# Fitting an antibody to an acidic face of a DUF86 protein

The site on this DUF86 domain-containing protein, from unclassified Candidatus Micrarchaeota, poses a mixed chemical problem. Its largely helical surface sets exposed hydrophobic side chains among many acidic residues and a few basic ones, so an antibody Fv must cover the nonpolar patch without stranding the charges around it. Structures and outcomes here all come from computational prediction, not from measurement.

Target: MKLDSPLFRLKHILERIEMIDLFMDCVSKKEFMENREKQEAVLRCFEIIGEAVNQLSKEFTKKHARVDWSNSVGLRIRAAHLYYSIDWNIVWDSYKNALPQFKQQIEKIIAEEENKT

Starting Fv: VH: EVQLQESGPSLVKPSQTLSLTCSVTGDSKKTRYWSWIRKFPGNKLEYMGYISKNGSTLYHPSLKSRISITRDTSKNQHYLQLSSVTTEDTATYYCANPLSGYWGEGTLVTVSA VL: DIVLTQSPATLSVTPGDSVSLSCRASQSVDYLLHWYQQKSHESPRLLIKYPKSPASGIPSRFSGSGSGTDFTLSINSVETEDFGMYFCQQIFSPLSTFGGGTKLEIK

Here is the predicted structure of the unmutated complex.
């Protein structure tokens, strides 16, 4: 069933990352900190990313150990939200400073998985 | 105040390529995500696709083989090309950013022999 | 595709009536839903965001509720300027979709 495949989950993760980029188009930190609706939309995307990463098998994450899956941006935000009220500065920092690298790593893995022979 | 204006032909023959231009004025933030959306007779809206900040595109799967969205940032313009049109492509075409609520006035394109 | 089913297709009311419009998603879209109004010969107007936050300049008689798969737009005391089409839009997927619309018309 392709719906449970690692490739499907990675594409779902990439889809959520694209939504964050769409929500944050031309958005400054000040604007983000003042916009509750955008804050919530971005937070939900990160939480969904974290859940999707959590659903990846140990075999798959070991295969792609170059990614620090346990400390990935989605899982960090999911964990923080579970135990604390959200610090929106952490969400902003994750978007600005962590998400671009994570996106590149996901894209690279997708390309590798699609090109297997 | 952000203003969007669609331009292009109002009548296109079957099998031809529909080409539309969206001109954006008053956007001091220089928004980079722009979409094309069409409204069919009968009031059904279809999200055709968008062009993203880095120039990547995403298209509705039913249109993927026929659609191209491009832009010229120096002119603040975005373009739609839809090839091999049929009468089923008759619609009012909008350029838009529906997340921000920016829409053009729309242009009716009729596909007729 | 995430399918949005709006009901009723047409709602005939007298100005002053209060009404509710339904939007149901084929899968959860969380809180990532917008409402649009489109009057005859006009472009769509963003009405309600996420689905409880009025857009700028929207009269207080418009309100939204719901999450997941079941969403409602309410208009308290419909005015003559409110007649037209109402669409829900999911913004959960990068490839967004719209509902089929509800036509609000004068009785």
């Amino acid at each position: 069933m392709k719906l449970d495949s690692p490739l499907f989950r990675l594409k779902h993760i990439l889809e959520r990352i694209e939504m964050i980029d769409l929500f944050m188009d031309c958005v400054s930190k000040k604007e983000f900190m003042e916009n509750r609706e955008k804050q919530e939309a971005v937070l939900r995307c990160f939480e969904i990313i974290g859940e999707a990463v959590n659903q990846l098998s140990k075999e798959f994450t070991k295969k792609h150990a170059r990614v620090d899956w346990s400390n990935s941006v989605g899982l960090r935000i999911r964990a923080a939200h579970l135990y604390y009220s959200i610090d929106w500065n952490i969400v902003w920092d994750s978007y600005k400073n962590a998400l671009p690298q994570f996106k590149q790593q996901i894209e690279k893995i997708i390309a590798e998985e699609e090109n297997k022979t | 105040e952000v203003q969007l204006q669609e331009s292009g032909p109002s009548l296109v023959k079957p099998s031809q390529t529909l080409s539309l231009t969206c001109s954006v004025t008053g956007d001091s933030k220089k928004t980079r995500y722009w979409s094309w959306i069409r409204k069919f007779p009968g009031n059904k809206l279809e999200y055709m696709g968008y062009i993203s900040k880095n120039g990547s595109t995403l298209y509705h799967p039913s249109l993927k083989s026929r659609i191209s969205i491009t832009r010229d940032t120096s002119k603040n313009q975005h373009y739609l090309q839809l090839s091999s049109v049929t009468t089923e492509d008759t619609a009012t075409y909008y350029c838009a950013n529906p997340l921000s609520g920016y829409w053009g006035e729309g242009t009716l394109v009729t596909v007729s022999a | 595709d995430i399918v949005l089913t709006q009901s009723p297709a047409t709602l005939s009311v007298t100005p002053g009536d209060s009404v509710s419009l339904s939007c149901r998603a084929s899968q959860s879209v969380d809180y990532l839903l917008h409402w649009y109004q489109q009057k005859s010969h006009e472009s769509p107007r963003l009405l309600i965001k996420y689905p409880k936050s009025p857009a700028s300049g929207i009269p207080s008689r418009f309100s939204g509720s719901g999450s997941g798969t079941d969403f409602t737009l309410s208009i308290n005391s419909v005015e003559t300027e409110d007649f037209g089409m109402y669409f829900c839009q999911q913004i959960f997927s990068p490839l967004s979709t719209f509902g089929g619309g509800t036509k609000l018309e004068i009785k």

Numbering is sequential along each chain. Antibody residues carry VH or VL, and unprefixed residues belong to the target. Each variant is compared with its parent, the best design so far.

## 1. VL D30A and VL L32P

Combining VL D30A with VL L32P ranks far worse. In the parent's CDR-L1, VL D30 forms a salt bridge with R44, and VL L32 rests against F23 and A41. Alanine removes the charge and proline constrains the backbone. The variant cannot be placed reliably, and either mutation could be responsible.

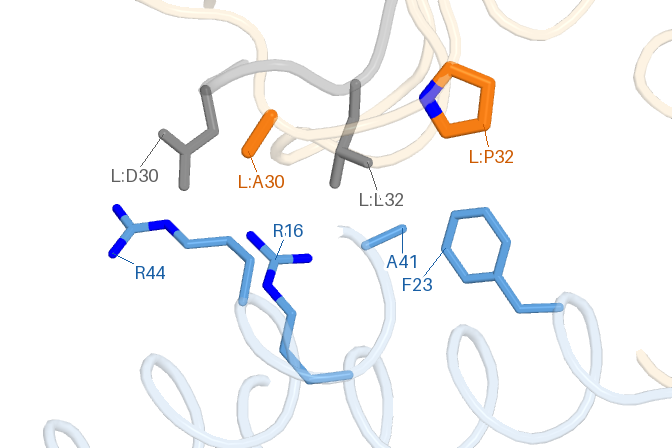
VL D30A and VL L32P near R16, F23, A41 and R44, with old side chains gray, new ones orange and target residues blue. Here and below, any dashes link polar atoms that lie close in one sampled model; the text follows the consensus of the predictions, so the two can differ.

## 2. VH Y33K and VL Y31M

VH Y33K with VL Y31M is predicted to be severely damaging. VH Y33, in CDR-H1, lies across D21, L22 and D25, with a backbone hydrogen bond to D25, whereas VL Y31 has no consistent contact. Losing the VH ring is the likelier cause, but the mutations are not separated and the new pose is uncertain.

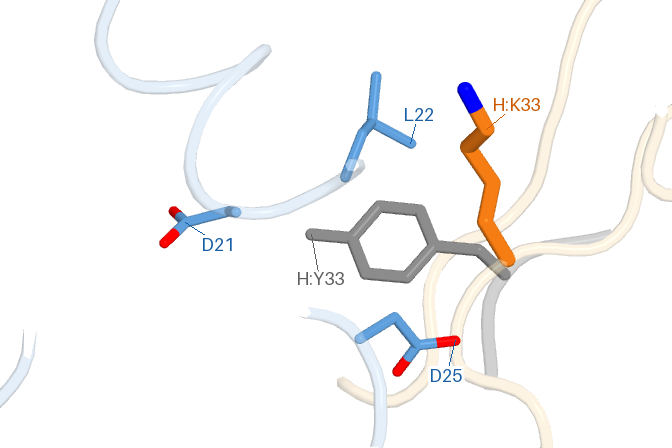
VH Y33K overlaid on the parent's pose, beside D21, L22 and D25.

## 3. VL S53D

VL S53D ranks much worse. This CDR-L2 serine hydrogen-bonds to E37. Aspartate would put one carboxylate against another, and that repulsion may be why no dependable complex emerges.

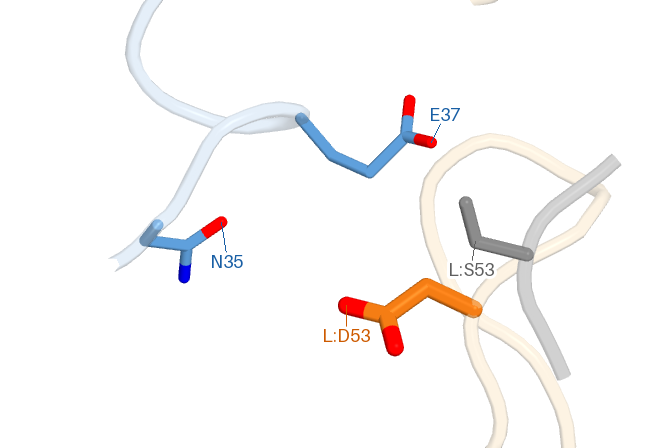
VL S53D with N35 and E37.

## 4. VH Y50S

The prediction for VH Y50S is heavily damaging. The CDR-H2 tyrosine leans on L22, and serine is probably too short to cover that leucine. The docking becomes uncertain.

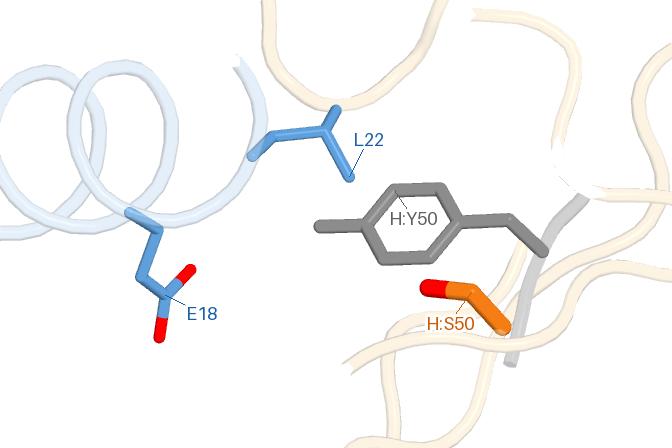
VH Y50S beside E18 and L22.

## 5. VH K30R and VL L32D

Together, VH K30R and VL L32D rank far worse, with no trustworthy pose. VH K30 only grazes C26, and arginine keeps its charge. The more suspect mutation is VL L32D, which would press a carboxylate against nonpolar F23 and A41.

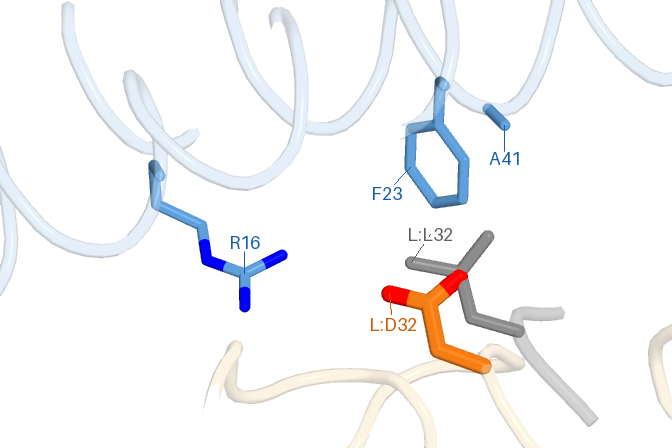
VL L32D near R16, F23 and A41.

## 6. VH R32D and VH L99F

Pairing VH R32D with VH L99F is predicted to be very damaging. VH R32 makes a backbone hydrogen bond with D25, and VH L99, in CDR-H3, sits against L22. Charge reversal beside an aspartate and crowding by the ring are both plausible causes, and the unresolved pose cannot distinguish them.

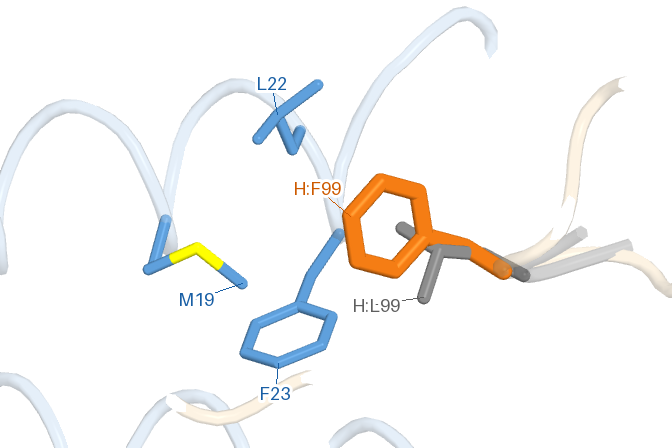
VH L99F overlaid on the parent's pose, with M19, L22 and F23.

## 7. VL F92L

VL F92L ranks far below the parent. The CDR-L3 phenylalanine lies against R16 and makes a backbone hydrogen bond with it. Leucine stays hydrophobic, yet the complex is no longer well defined, suggesting that the arginine prefers a flat aromatic partner.

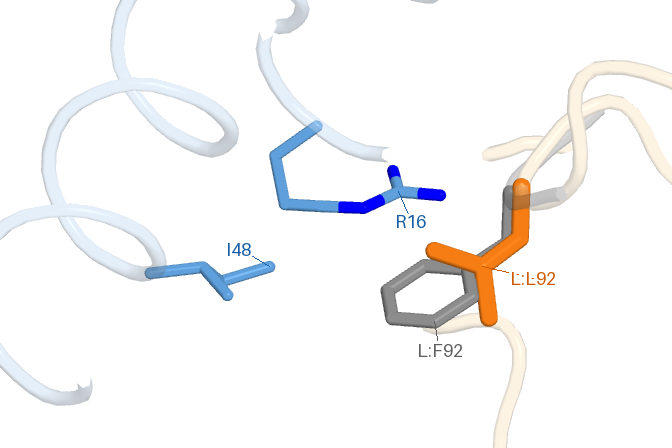
VL F92L with R16 and I48.

## 8. VH Y33E and VL D30I

VH Y33E plus VL D30I ranks much worse and yields no reliable placement. Glutamate brings negative charge toward D21 and D25 while giving up the ring over L22, and isoleucine forfeits the salt bridge to R44. Either could suffice.

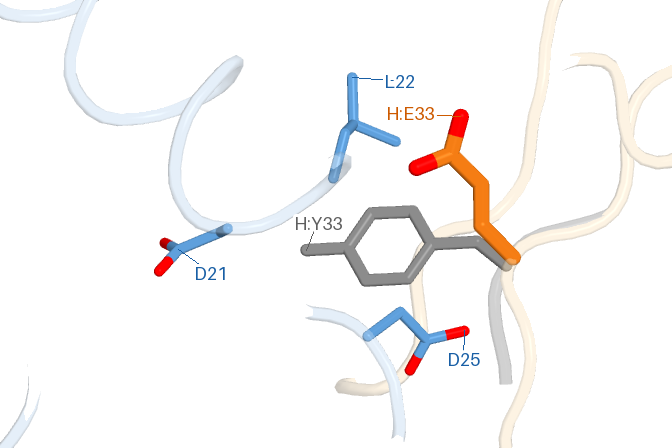
VH Y33E overlaid on the parent's pose, near D21, L22 and D25.

## 9. VL Y50P

VL Y50P is predicted to be strongly damaging. The tyrosine rests against E37. Proline lacks its reach and may distort CDR-L2, which also carries VL S53. The resulting pose is too uncertain to interpret.

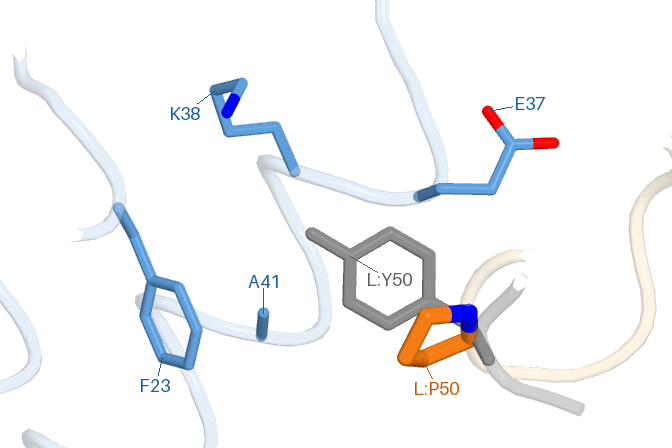
VL Y50P among F23, E37, K38 and A41.

## 10. VL S93T

VL S93T ranks far better and becomes the parent. Serine and threonine both just brush E15, R16 and M19, so the contacts do not explain the gain. The β-branched side chain might steady CDR-L3 between VL F92 and VL P94.

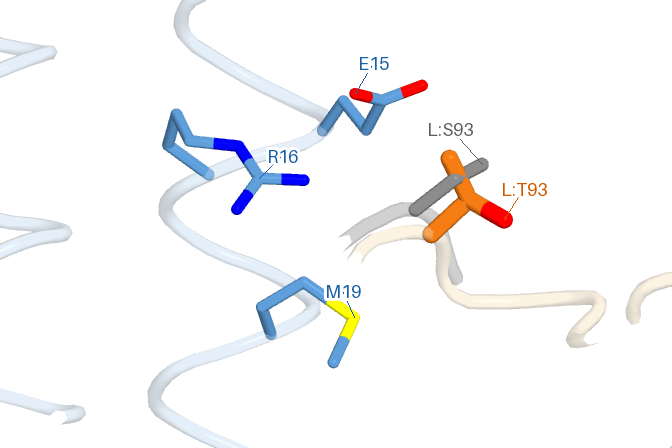
VL S93T beside E15, R16 and M19.

## 11. VH P98G

VH P98G is predicted to be advantageous and is carried forward. The proline has no consistent target contact, and glycine only skims L22. The larger changes lie elsewhere: VH T31 settles against C26, and VH R32 gains a salt bridge to D25 and a hydrogen bond to the D21 backbone. Meanwhile, VL L32 loses its packing with A41, and VL F92 its packing with R16. A freer CDR-H3 may let VH seat more closely.

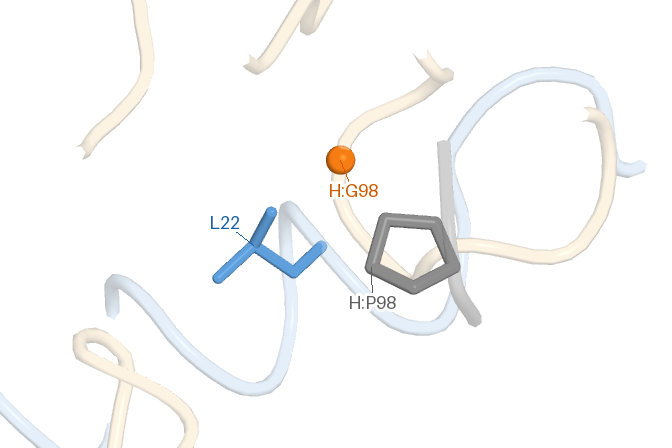
VH P98G near L22, with the earlier binder overlaid on the variant's pose.

## 12. VH R32L and VH Y33K

VH R32L combined with VH Y33K ranks far worse. In this parent, VH R32 ties together D21, D25 and Y95 through polar bonds that a leucine side chain cannot make. Lysine also removes the ring over L22. The prediction settles on no convincing complex, and the two effects remain entangled.

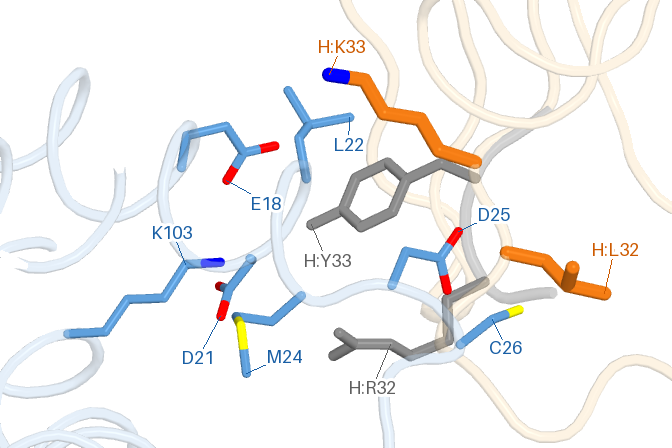
VH R32L and VH Y33K overlaid on the parent's pose, around D21, L22, D25 and C26.

## 13. VL P94L

VL P94L is predicted to be highly damaging. Leucine meets the same residues as proline, E15, E18 and M19. VH Y33 gains a hydrogen bond to E18, while VH Y50 loses its packing there. These shifts hardly account for the drop, so proline may matter chiefly for the shape of CDR-L3.

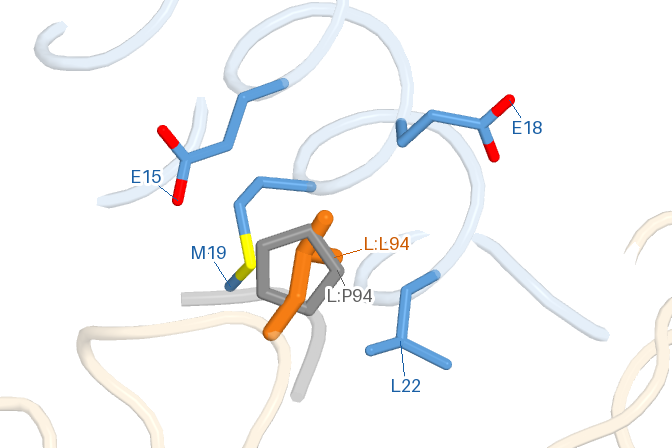
VL P94L against E15, E18, M19 and L22.

## 14. VH L99A

VH L99A ranks much worse. Leucine now spans L22 and F23, whereas alanine scarcely reaches L22. CDR-H1 also rearranges: VH K29 loses C26 and its salt bridge to E31, VH K30 takes up C26, and VH R32 loses its packing on D25 but gains a salt bridge to D21. The new contacts apparently cannot offset the losses, including the uncovered hydrophobic patch.

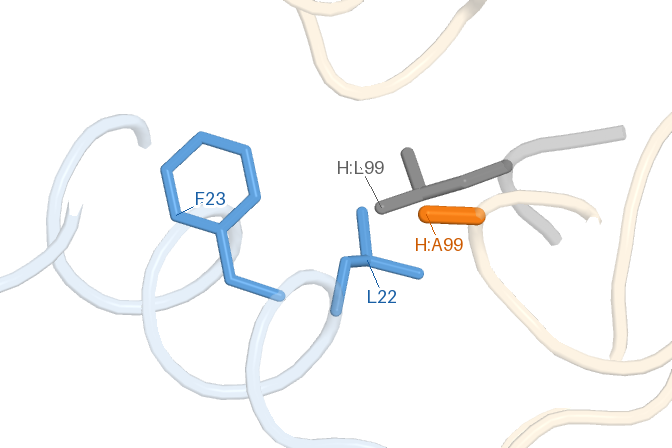
VH L99A facing L22 and F23.

## 15. VL I91Y

With VL I91Y, the design ranks far worse and has no well-defined pose. The CDR-L3 isoleucine fits against F23, and tyrosine is probably too long for that space.

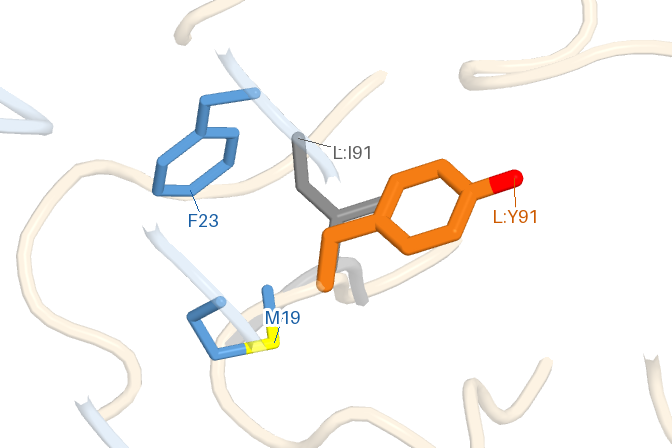
VL I91Y next to M19 and F23.

## 16. VH S52R and VL Y31F

VH S52R with VL Y31F ranks better, and both pass into the parent. Where serine has no regular contact, arginine reaches from CDR-H2 to form a salt bridge with E18. VL Y31, which by now touches E40 and hydrogen-bonds to the backbone of E40 and A41, gives way to a ring that simply lies against both. VL S53 closes on E37 and VL F92 regains its packing with R16, while VH Y50 loses its packing with E18. The salt bridge is an appealing explanation, but neither mutation is tested alone.

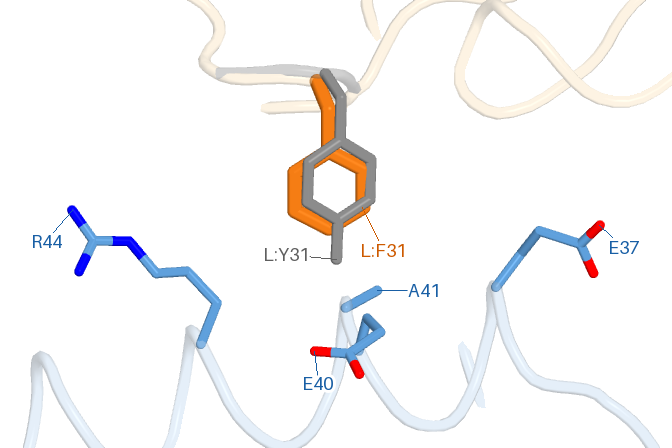
VL Y31F with E37, E40, A41 and R44.

## 17. VL T93F

VL T93F is predicted to be severely damaging, leaving the docking uncertain. Threonine makes only glancing contact with E15, R16 and M19. Since it outranks both serine and phenylalanine, this position may have room for an added methyl but not a ring.

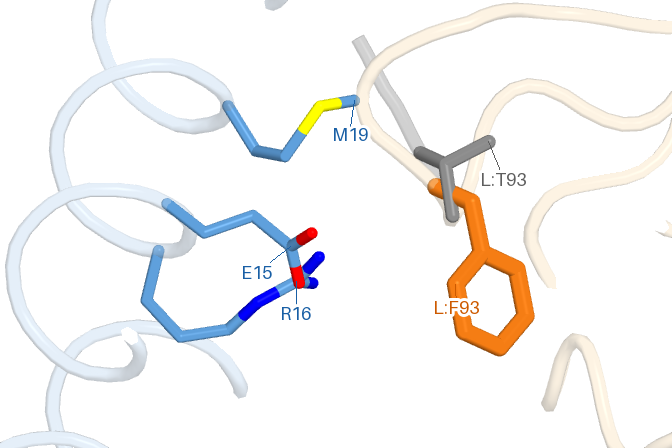
VL T93F overlaid on the parent's pose, near E15, R16 and M19.

## What this target wants from a binder

The best design is variant 16, carrying VH S52R, VH P98G, VL Y31F and VL S93T. It ranks far better than the start, and its interface is predicted with confidence.

Final Fv: VH: EVQLQESGPSLVKPSQTLSLTCSVTGDSKKTRYWSWIRKFPGNKLEYMGYIRKNGSTLYHPSLKSRISITRDTSKNQHYLQLSSVTTEDTATYYCANGLSGYWGEGTLVTVSA VL: DIVLTQSPATLSVTPGDSVSLSCRASQSVDFLLHWYQQKSHESPRLLIKYPKSPASGIPSRFSGSGSGTDFTLSINSVETEDFGMYFCQQIFTPLSTFGGGTKLEIK

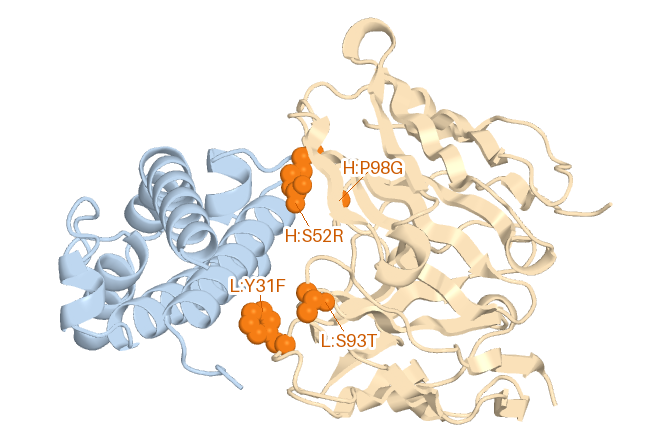
The final complex, with the target pale blue, the binder pale orange and side chains that differ from the start as orange spheres.

The predictions favor closely fitted hydrophobic cover for L22 and F23: tyrosines at VH 33 and VH 50, and aliphatic side chains at VH L99, VL L32 and VL I91. Around this core, they favor complementary partners: VH R32 for D21 and D25, VH R52 for E18, VH K29 for E31, VL D30 for R44, and VL Y50 with the neutral donor VL S53 for E37. Support is weaker for VH 32, 33 and 52 and VL 30 and 32, which change only in pairs, and VH K29 is never mutated.

In the loops, the preferred arrangement is glycine at VH 98 and, along CDR-L3, aromatic VL F92 against R16, compact VL T93 and rigid VL P94. The changes to avoid are negative charge beside the target's carboxylates, smaller side chains over L22, and bulky rings at VL 91 or VL 93.